Client: The target is a STAS domain-containing protein from Streptomycetaceae.
Target sequence: MTAPAPVTGGLIHSVTRDPQARTTVVRLHGELDVLTASELIPSLLGLAGEGDHELVLDLSAVGFCDSSGANAFLQVNRRLAAGTRLLLRGVSRQPAKVLRLLGLHRTVPCEFAPPARP
Starting antibody Fv, heavy and light chains: VH: EVQLVESGGGLVQPGGSLRLSCAASGYDIDDYSMNWVRQAPGKGLEWVGDIEHEDGTTNYNQNFKDRFTISRDKSKNTAYLQMNSLRAEDTAVYYCARVDDYESSSYFEFYWGQGTLVTVSS VL: DIQMTQSPSSLSASVGDRVTITCRASESLRFETKSRLNWFQQKPGKAPKLLIYSASTLQSGVPSRFSGSGSGTDFTLTISSLQPEDFATYYCHQSLWSPRAFGQGTKVEIK
No laboratory measurements stand behind what follows; the structures and the effects on binding are all computational predictions.

Client: Take the starting design as the reference, meaning the best design so far, and number each chain sequentially as shown. What change in predicted affinity follows from heavy-chain Y102I, in CDR-H3?

Consultant: Predicted affinity falls, so the reference stays as it is. Heavy-chain Y102 lies against target P114 and P115, two prolines in a loop near the end of the target chain. In the variant, I102 has no reliably predicted position, so its new contacts can't be read. A likely reason for the drop is the loss of an aromatic ring that suits the flat, greasy surface of prolines.

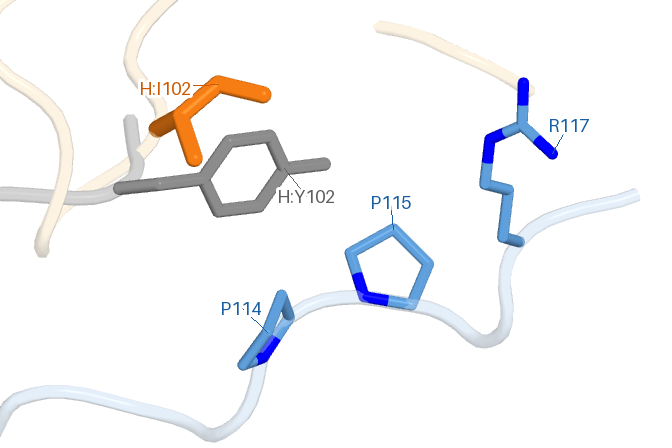
Heavy-chain Y102I, with the old side chain in gray, the new one in orange and target residues P114, P115 and R117 in blue. The close-ups each come from a single predicted structure, whose polar contacts are dashed; only those that persist from model to model count as bonds in the text.

Client: Next is light-chain W97L, in CDR-L3. Does this variant outperform the reference at binding?

Consultant: Yes, it is predicted to outperform it by a large margin, and L97 is carried forward. W97 touches only target P109. L97 lies along R106, T107, V108 and P109, where a helix runs into a loop. Nearby, heavy-chain N59 gains an H-bond to target H105, light-chain L96 now packs on P109, and light-chain S98 forms a backbone-to-backbone H-bond with H105. The inference is that a smaller, aliphatic side chain fits this strip better than a bulky indole.

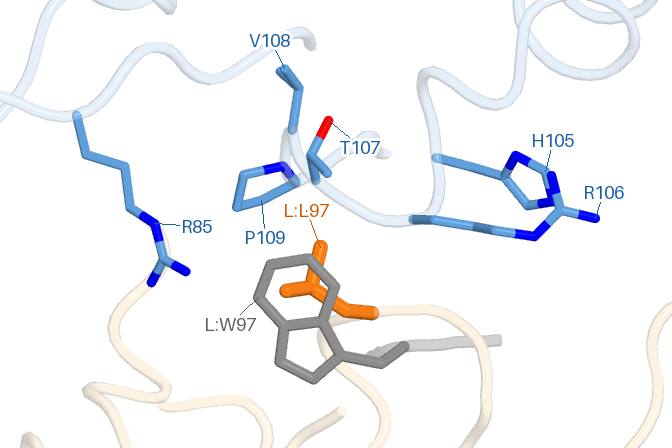
Light-chain W97L beside target residues R85, H105, R106, T107, V108 and P109.

Client: Now three light-chain substitutions together: R36K in CDR-L1, and L96Y/S98Y in CDR-L3. How does the variant stack up against the reference on binding?

Consultant: Ahead of it, by prediction, and all three substitutions join the reference. K36 keeps the salt bridge that R36 makes with target E111 and also packs on that residue. Y96 still packs on P109, and adds packing and an H-bond to R85. Y98 keeps the backbone pairing with H105 and extends its packing to R106. There are costs: heavy-chain Y32 loses P115, and heavy-chain S104 loses its H-bonds to E111. The tyrosines probably help by combining aromatic surface with a polar group beside basic residues, but the three changes can't be credited separately.

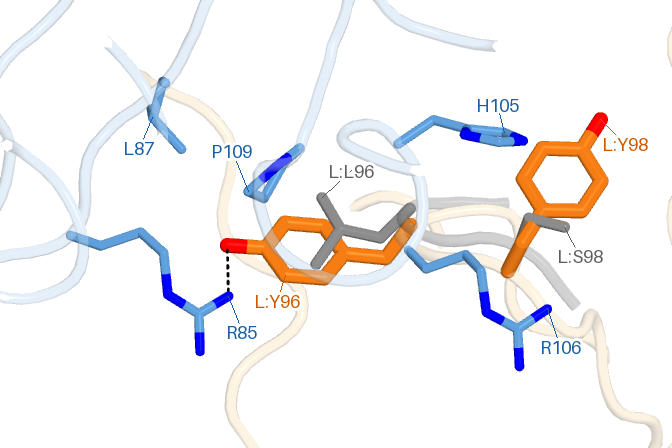
Light-chain L96Y and S98Y near target residues R85, L87, H105, R106 and P109.

Client: Consider heavy-chain N59S in CDR-H2 and Y102K in CDR-H3, with light-chain F31L in CDR-L1. Should I expect this combination to boost binding?

Consultant: No, expect a large predicted decline; the reference is unchanged. S59 keeps the H-bond to target H105, so that contact doesn't account for the loss. K102 finds no lasting partner where Y102 covers P114 and P115. L31 still touches L87 and E111 but gives up R89, P109 and C110, which F31 also reaches. Less aromatic surface at the interface is a plausible cause, though the variant can't say which substitution costs most.

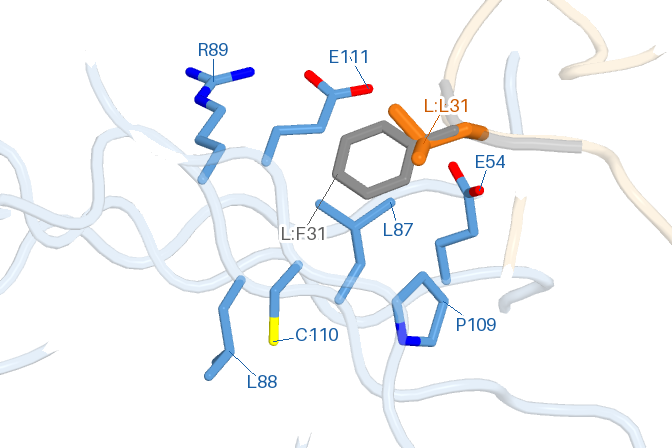
Light-chain F31L with target residues E54, L87, L88, R89, P109, C110 and E111.

Client: Here is a statement to judge: light-chain E32G, in CDR-L1, would impair recognition of the target. True?

Consultant: True; recognition is predicted to be badly impaired, and E32 stays in the reference. E32 forms a salt bridge with target R89, packs on R89 and V56, and makes a backbone H-bond to E54. G32 keeps only that backbone H-bond. E32 also sits near the like-charged E111, so glycine removes some repulsion, but evidently not enough to compensate. As this is a single substitution, the predicted loss belongs to it alone, most likely through the missing acidic partner for R89.

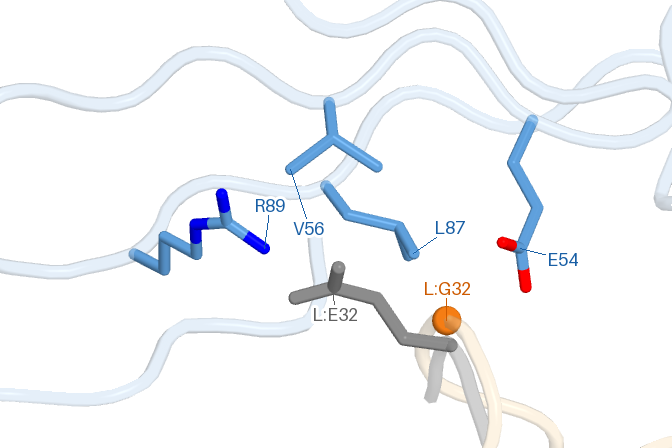
Light-chain E32G beside target residues E54, V56, L87 and R89.

Client: What happens to predicted affinity with heavy-chain E54G, in CDR-H2, combined with light-chain L97K?

Consultant: Predicted affinity falls sharply, and the reference holds. E54 packs on target R93 and pairs with it in a salt bridge; G54 scarcely reaches it. K97 keeps P109 but loses R106, T107 and V108. The light chain also loses E27's salt bridge with R85 and Y96's packing on R85, while R30 gains a backbone H-bond there. Charge offers a reasonable explanation: one substitution removes an acid facing an arginine, and the other places a lysine near R106. Their shares remain unknown.

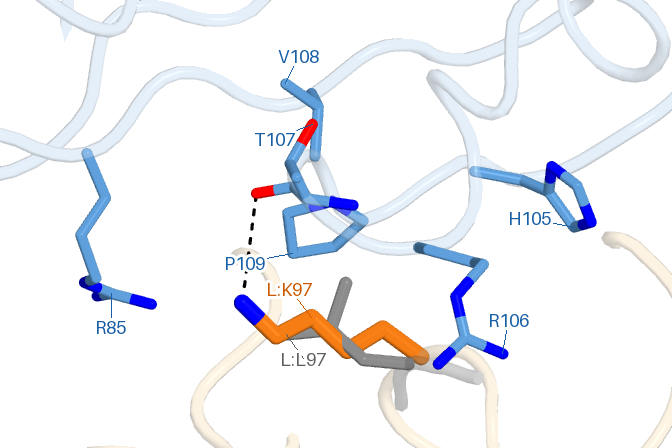
Light-chain L97K near target residues R85, H105, R106, T107, V108 and P109.

Client: Three light-chain substitutions again: K34S in CDR-L1 with L97F/Y98E in CDR-L3. Does the variant outperform the reference?

Consultant: No, it is predicted to underperform, so none of the three is kept. K34 loses its salt bridge with target E111, since S34 makes no stable contact. F97 touches the same four residues as L97. E98 gains a salt bridge with R100 and keeps an H-bond to H105, but loses the backbone pairing there and the packing on R106. On the heavy chain, Y32 and E103 gain contacts, while D55, T57 and N59 lose theirs to R100 or H105. With gains and losses so mixed, the contacts don't single out a cause.

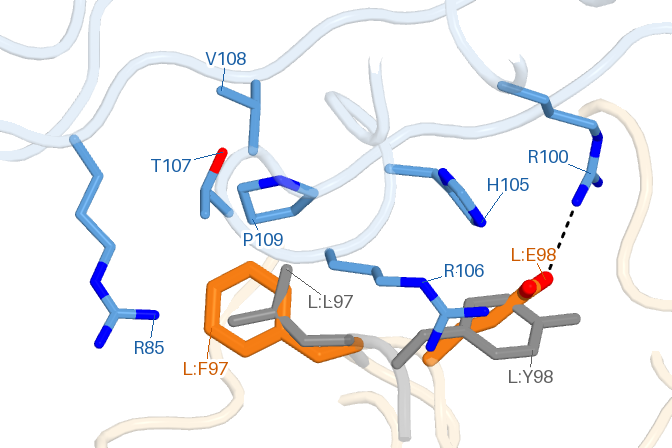
Light-chain L97F and Y98E with target residues R85, R100, H105, R106, T107, V108 and P109.

Client: How does a variant with heavy-chain H53A, in CDR-H2, and light-chain R30I/L97P, in CDR-L1 and CDR-L3, compare with the reference on binding?

Consultant: Far behind it, by prediction, and the reference stands. H53 has only slight contact with target R100, and R30 only slight contact with E54 and L87. L97 is the substantial one, packing on R106, T107, V108 and P109. None of the three new residues has a dependable predicted position, so the contacts can't explain the result. Proline's rigidity may disturb the CDR-L3 loop, but that is only a guess.

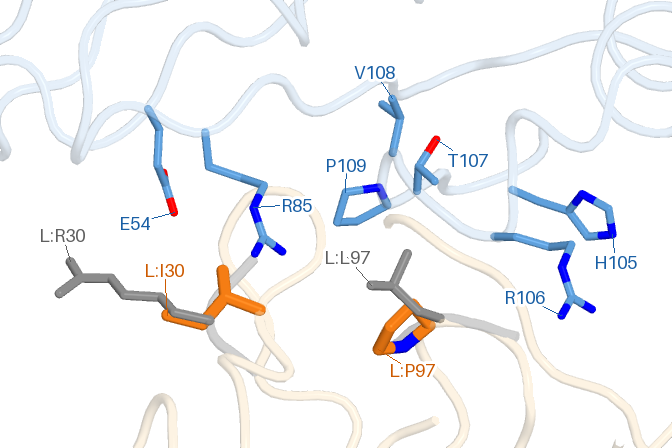
Light-chain L97P and R30I, with the variant laid onto the earlier design's pose, near target residues E54, R85, H105, R106, T107, V108 and P109.

Client: Two neighbors in CDR-H2 now, heavy-chain E52F/H53Y. Should I expect a boost in binding?

Consultant: Yes, a boost is predicted, and both substitutions enter the reference. E52 packs on target R100; F52 does too, and adds F112. H53 hardly makes contact, whereas Y53 packs on P114 and P115 and its side chain H-bonds to the backbone of A113. Heavy-chain E54 also comes to rest on P115, and T57 trades packing on R100 for an H-bond to it, plus packing on L101. The added aromatic contact with the target's loop probably helps, but the pair can't be separated here.

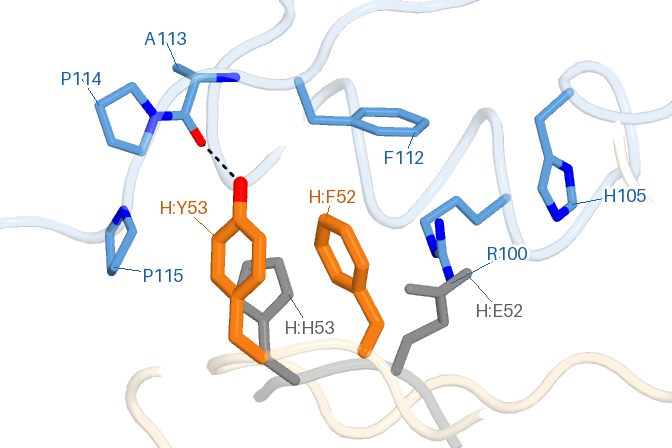
Heavy-chain E52F and H53Y beside target residues R100, H105, F112, A113, P114 and P115.

Client: Another statement: heavy-chain N59Y, in CDR-H2, with light-chain Y96P, in CDR-L3, would impair recognition. True?

Consultant: True, and the predicted impairment is large; the reference keeps N59 and Y96. N59 H-bonds to target H105 and packs on it. Y96 H-bonds to R85 and packs on R85 and P109. Neither replacement has a trustworthy modeled position, so what takes over is unclear. Proline can't supply the tyrosine's hydroxyl or aromatic ring, which may be part of the loss.

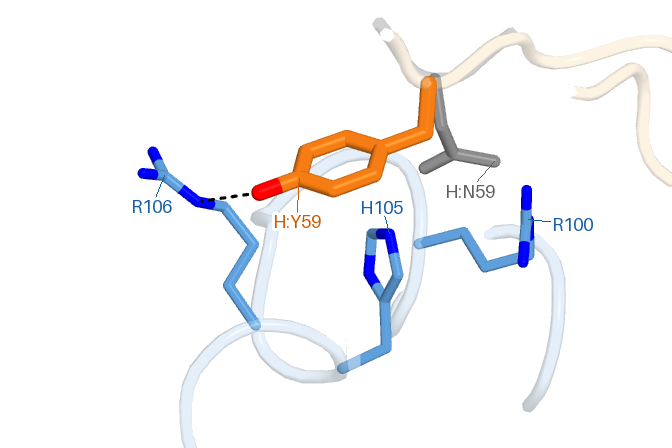
Heavy-chain N59Y near target residues R100, H105 and R106.

Client: What change in predicted affinity comes from heavy-chain T57Y, in CDR-H2, plus light-chain L97M?

Consultant: Predicted affinity falls, and the reference is unaltered. T57 H-bonds to target R100 and packs on L101; Y57 H-bonds to the backbone of R100 and packs on R100 and H105. M97 covers T107, V108 and P109 as L97 does, and touches R106 as well. Elsewhere, heavy-chain N59 loses its packing on H105 and light-chain Y98 loses its backbone pairing there. The new residues make good contacts of their own, so the picture doesn't clearly explain the decline.

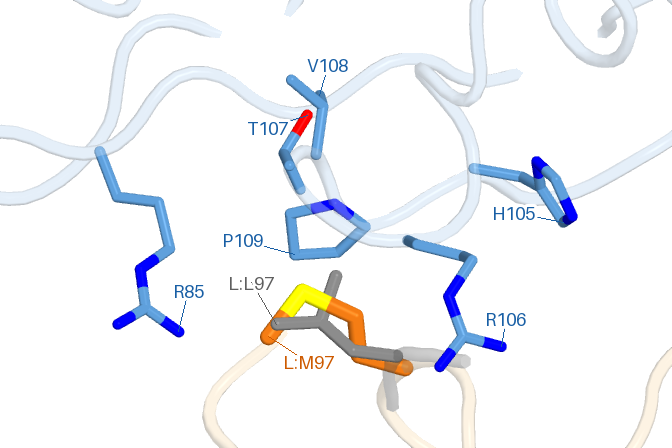
Light-chain L97M with target residues R85, H105, R106, T107, V108 and P109.

Client: Does heavy-chain F52G/S104A, in CDR-H2 and CDR-H3, outperform the reference?

Consultant: No, the two are predicted to perform about alike, so the reference remains. G52 barely meets target R100 and loses F112. A104 gives up the backbone H-bond that S104 makes to E111. Y53 and E54 lose P115, while heavy-chain Y32 picks it up and T57 packs on R100. These gains may offset the losses. The F52 contacts, at least, don't look indispensable.

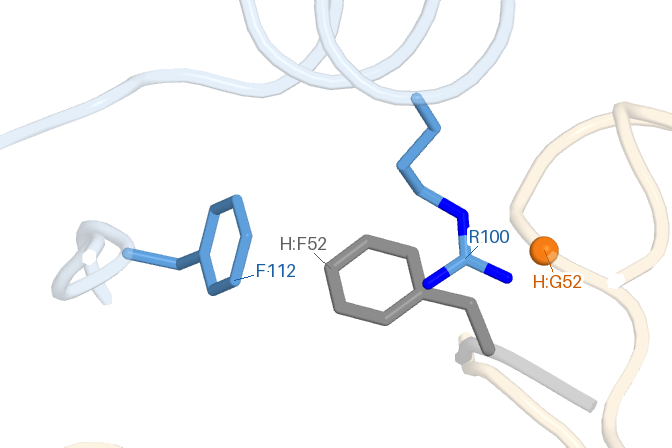
Heavy-chain F52G beside target residues R100 and F112.

Client: Now heavy-chain Y53H with light-chain Y96L/L97W. How does it stack up against the reference?

Consultant: Far behind, by prediction, and nothing is carried forward. H53 keeps P115 but loses P114 and the H-bond to the backbone of A113. L96 keeps P109 but loses R85. W97 packs on R85 and P109, giving up T107 and V108. Light-chain Y98 also loses its backbone pairing with H105, and E27 its salt bridge with R85. Lost polar and aromatic contact is a fair inference, shared among the three.

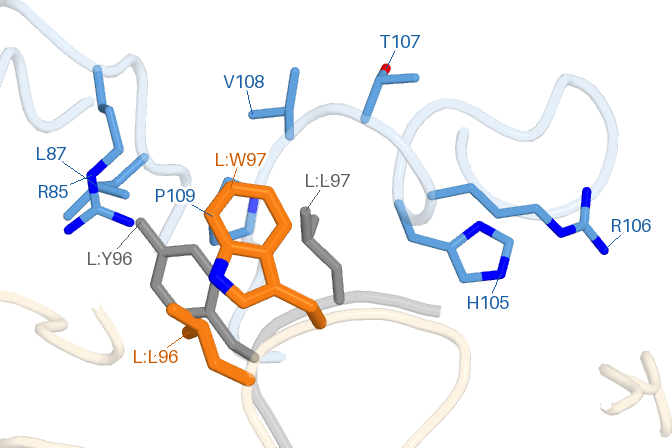
Light-chain L97W and Y96L near target residues R85, L87, H105, R106, T107, V108 and P109.

Client: And the same light-chain pair, Y96L/L97W, with heavy-chain F52E instead? Should I expect a boost?

Consultant: No, expect a predicted decline; the reference stays put. E52 forms a salt bridge with target R100 but loses F112. The light-chain pair again gives up the R85 H-bond and the contacts with T107 and V108. Heavy-chain D55 loses K97, while Y53 and T58 gain backbone H-bonds to R100 and R106. The new salt bridge evidently doesn't rescue the variant, perhaps because the light-chain losses outweigh it.

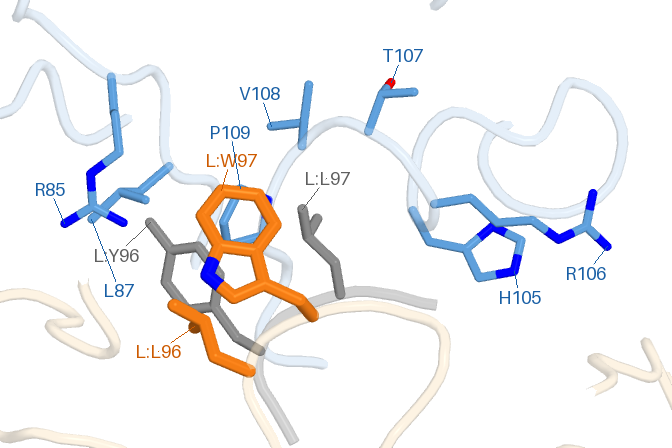
Light-chain L97W and Y96L, from the variant that also carries F52E, with target residues R85, L87, H105, R106, T107, V108 and P109.

Client: Which design is best overall?

Consultant: The reference carrying heavy-chain E52F/H53Y and light-chain R36K/L96Y/W97L/S98Y. It is predicted to bind far better than the starting design.
Final heavy and light chains: VH: EVQLVESGGGLVQPGGSLRLSCAASGYDIDDYSMNWVRQAPGKGLEWVGDIFYEDGTTNYNQNFKDRFTISRDKSKNTAYLQMNSLRAEDTAVYYCARVDDYESSSYFEFYWGQGTLVTVSS VL: DIQMTQSPSSLSASVGDRVTITCRASESLRFETKSKLNWFQQKPGKAPKLLIYSASTLQSGVPSRFSGSGSGTDFTLTISSLQPEDFATYYCHQSYLYPRAFGQGTKVEIK

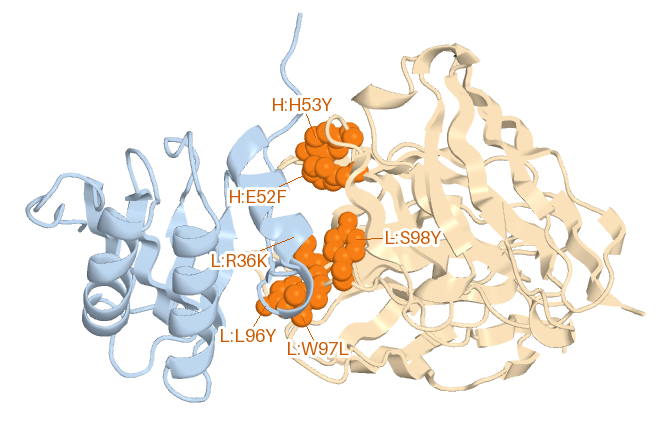
The whole final complex, with the target in pale blue, the binder in pale orange and the side chains that differ from the start as orange spheres.

Client: What does this target want from a binder?

Consultant: The predictions favor three things. First, aromatic side chains against the proline-rich loop: heavy-chain Y102 on P114 and P115, where isoleucine alone lowers predicted affinity, and probably Y53 beside it. Position 52 looks more forgiving, since glycine there, alongside S104A, leaves the prediction level.

Second, a leucine at light-chain 97, along T107, V108 and P109. Going from tryptophan to leucine is a large predicted gain by itself; lysine, phenylalanine, proline, methionine and a return to tryptophan all appear in weaker variants, though always with other substitutions. Tyrosines at 96 and 98 suit the neighboring R85, H105 and R106, with the same caution about credit.

Third, charges that complement the target's. Light-chain E32 facing R89 has the clearest support, because glycine alone is costly. Heavy-chain E54 facing R93, and light-chain K34 and K36 facing E111, fit the same pattern with less certainty.

What to avoid, then, is removing the acid at light-chain 32 or the aromatic ring at heavy-chain 102. More tentatively, avoid a lysine or proline at light-chain 97, and don't count on a new salt bridge to make up for lost packing elsewhere.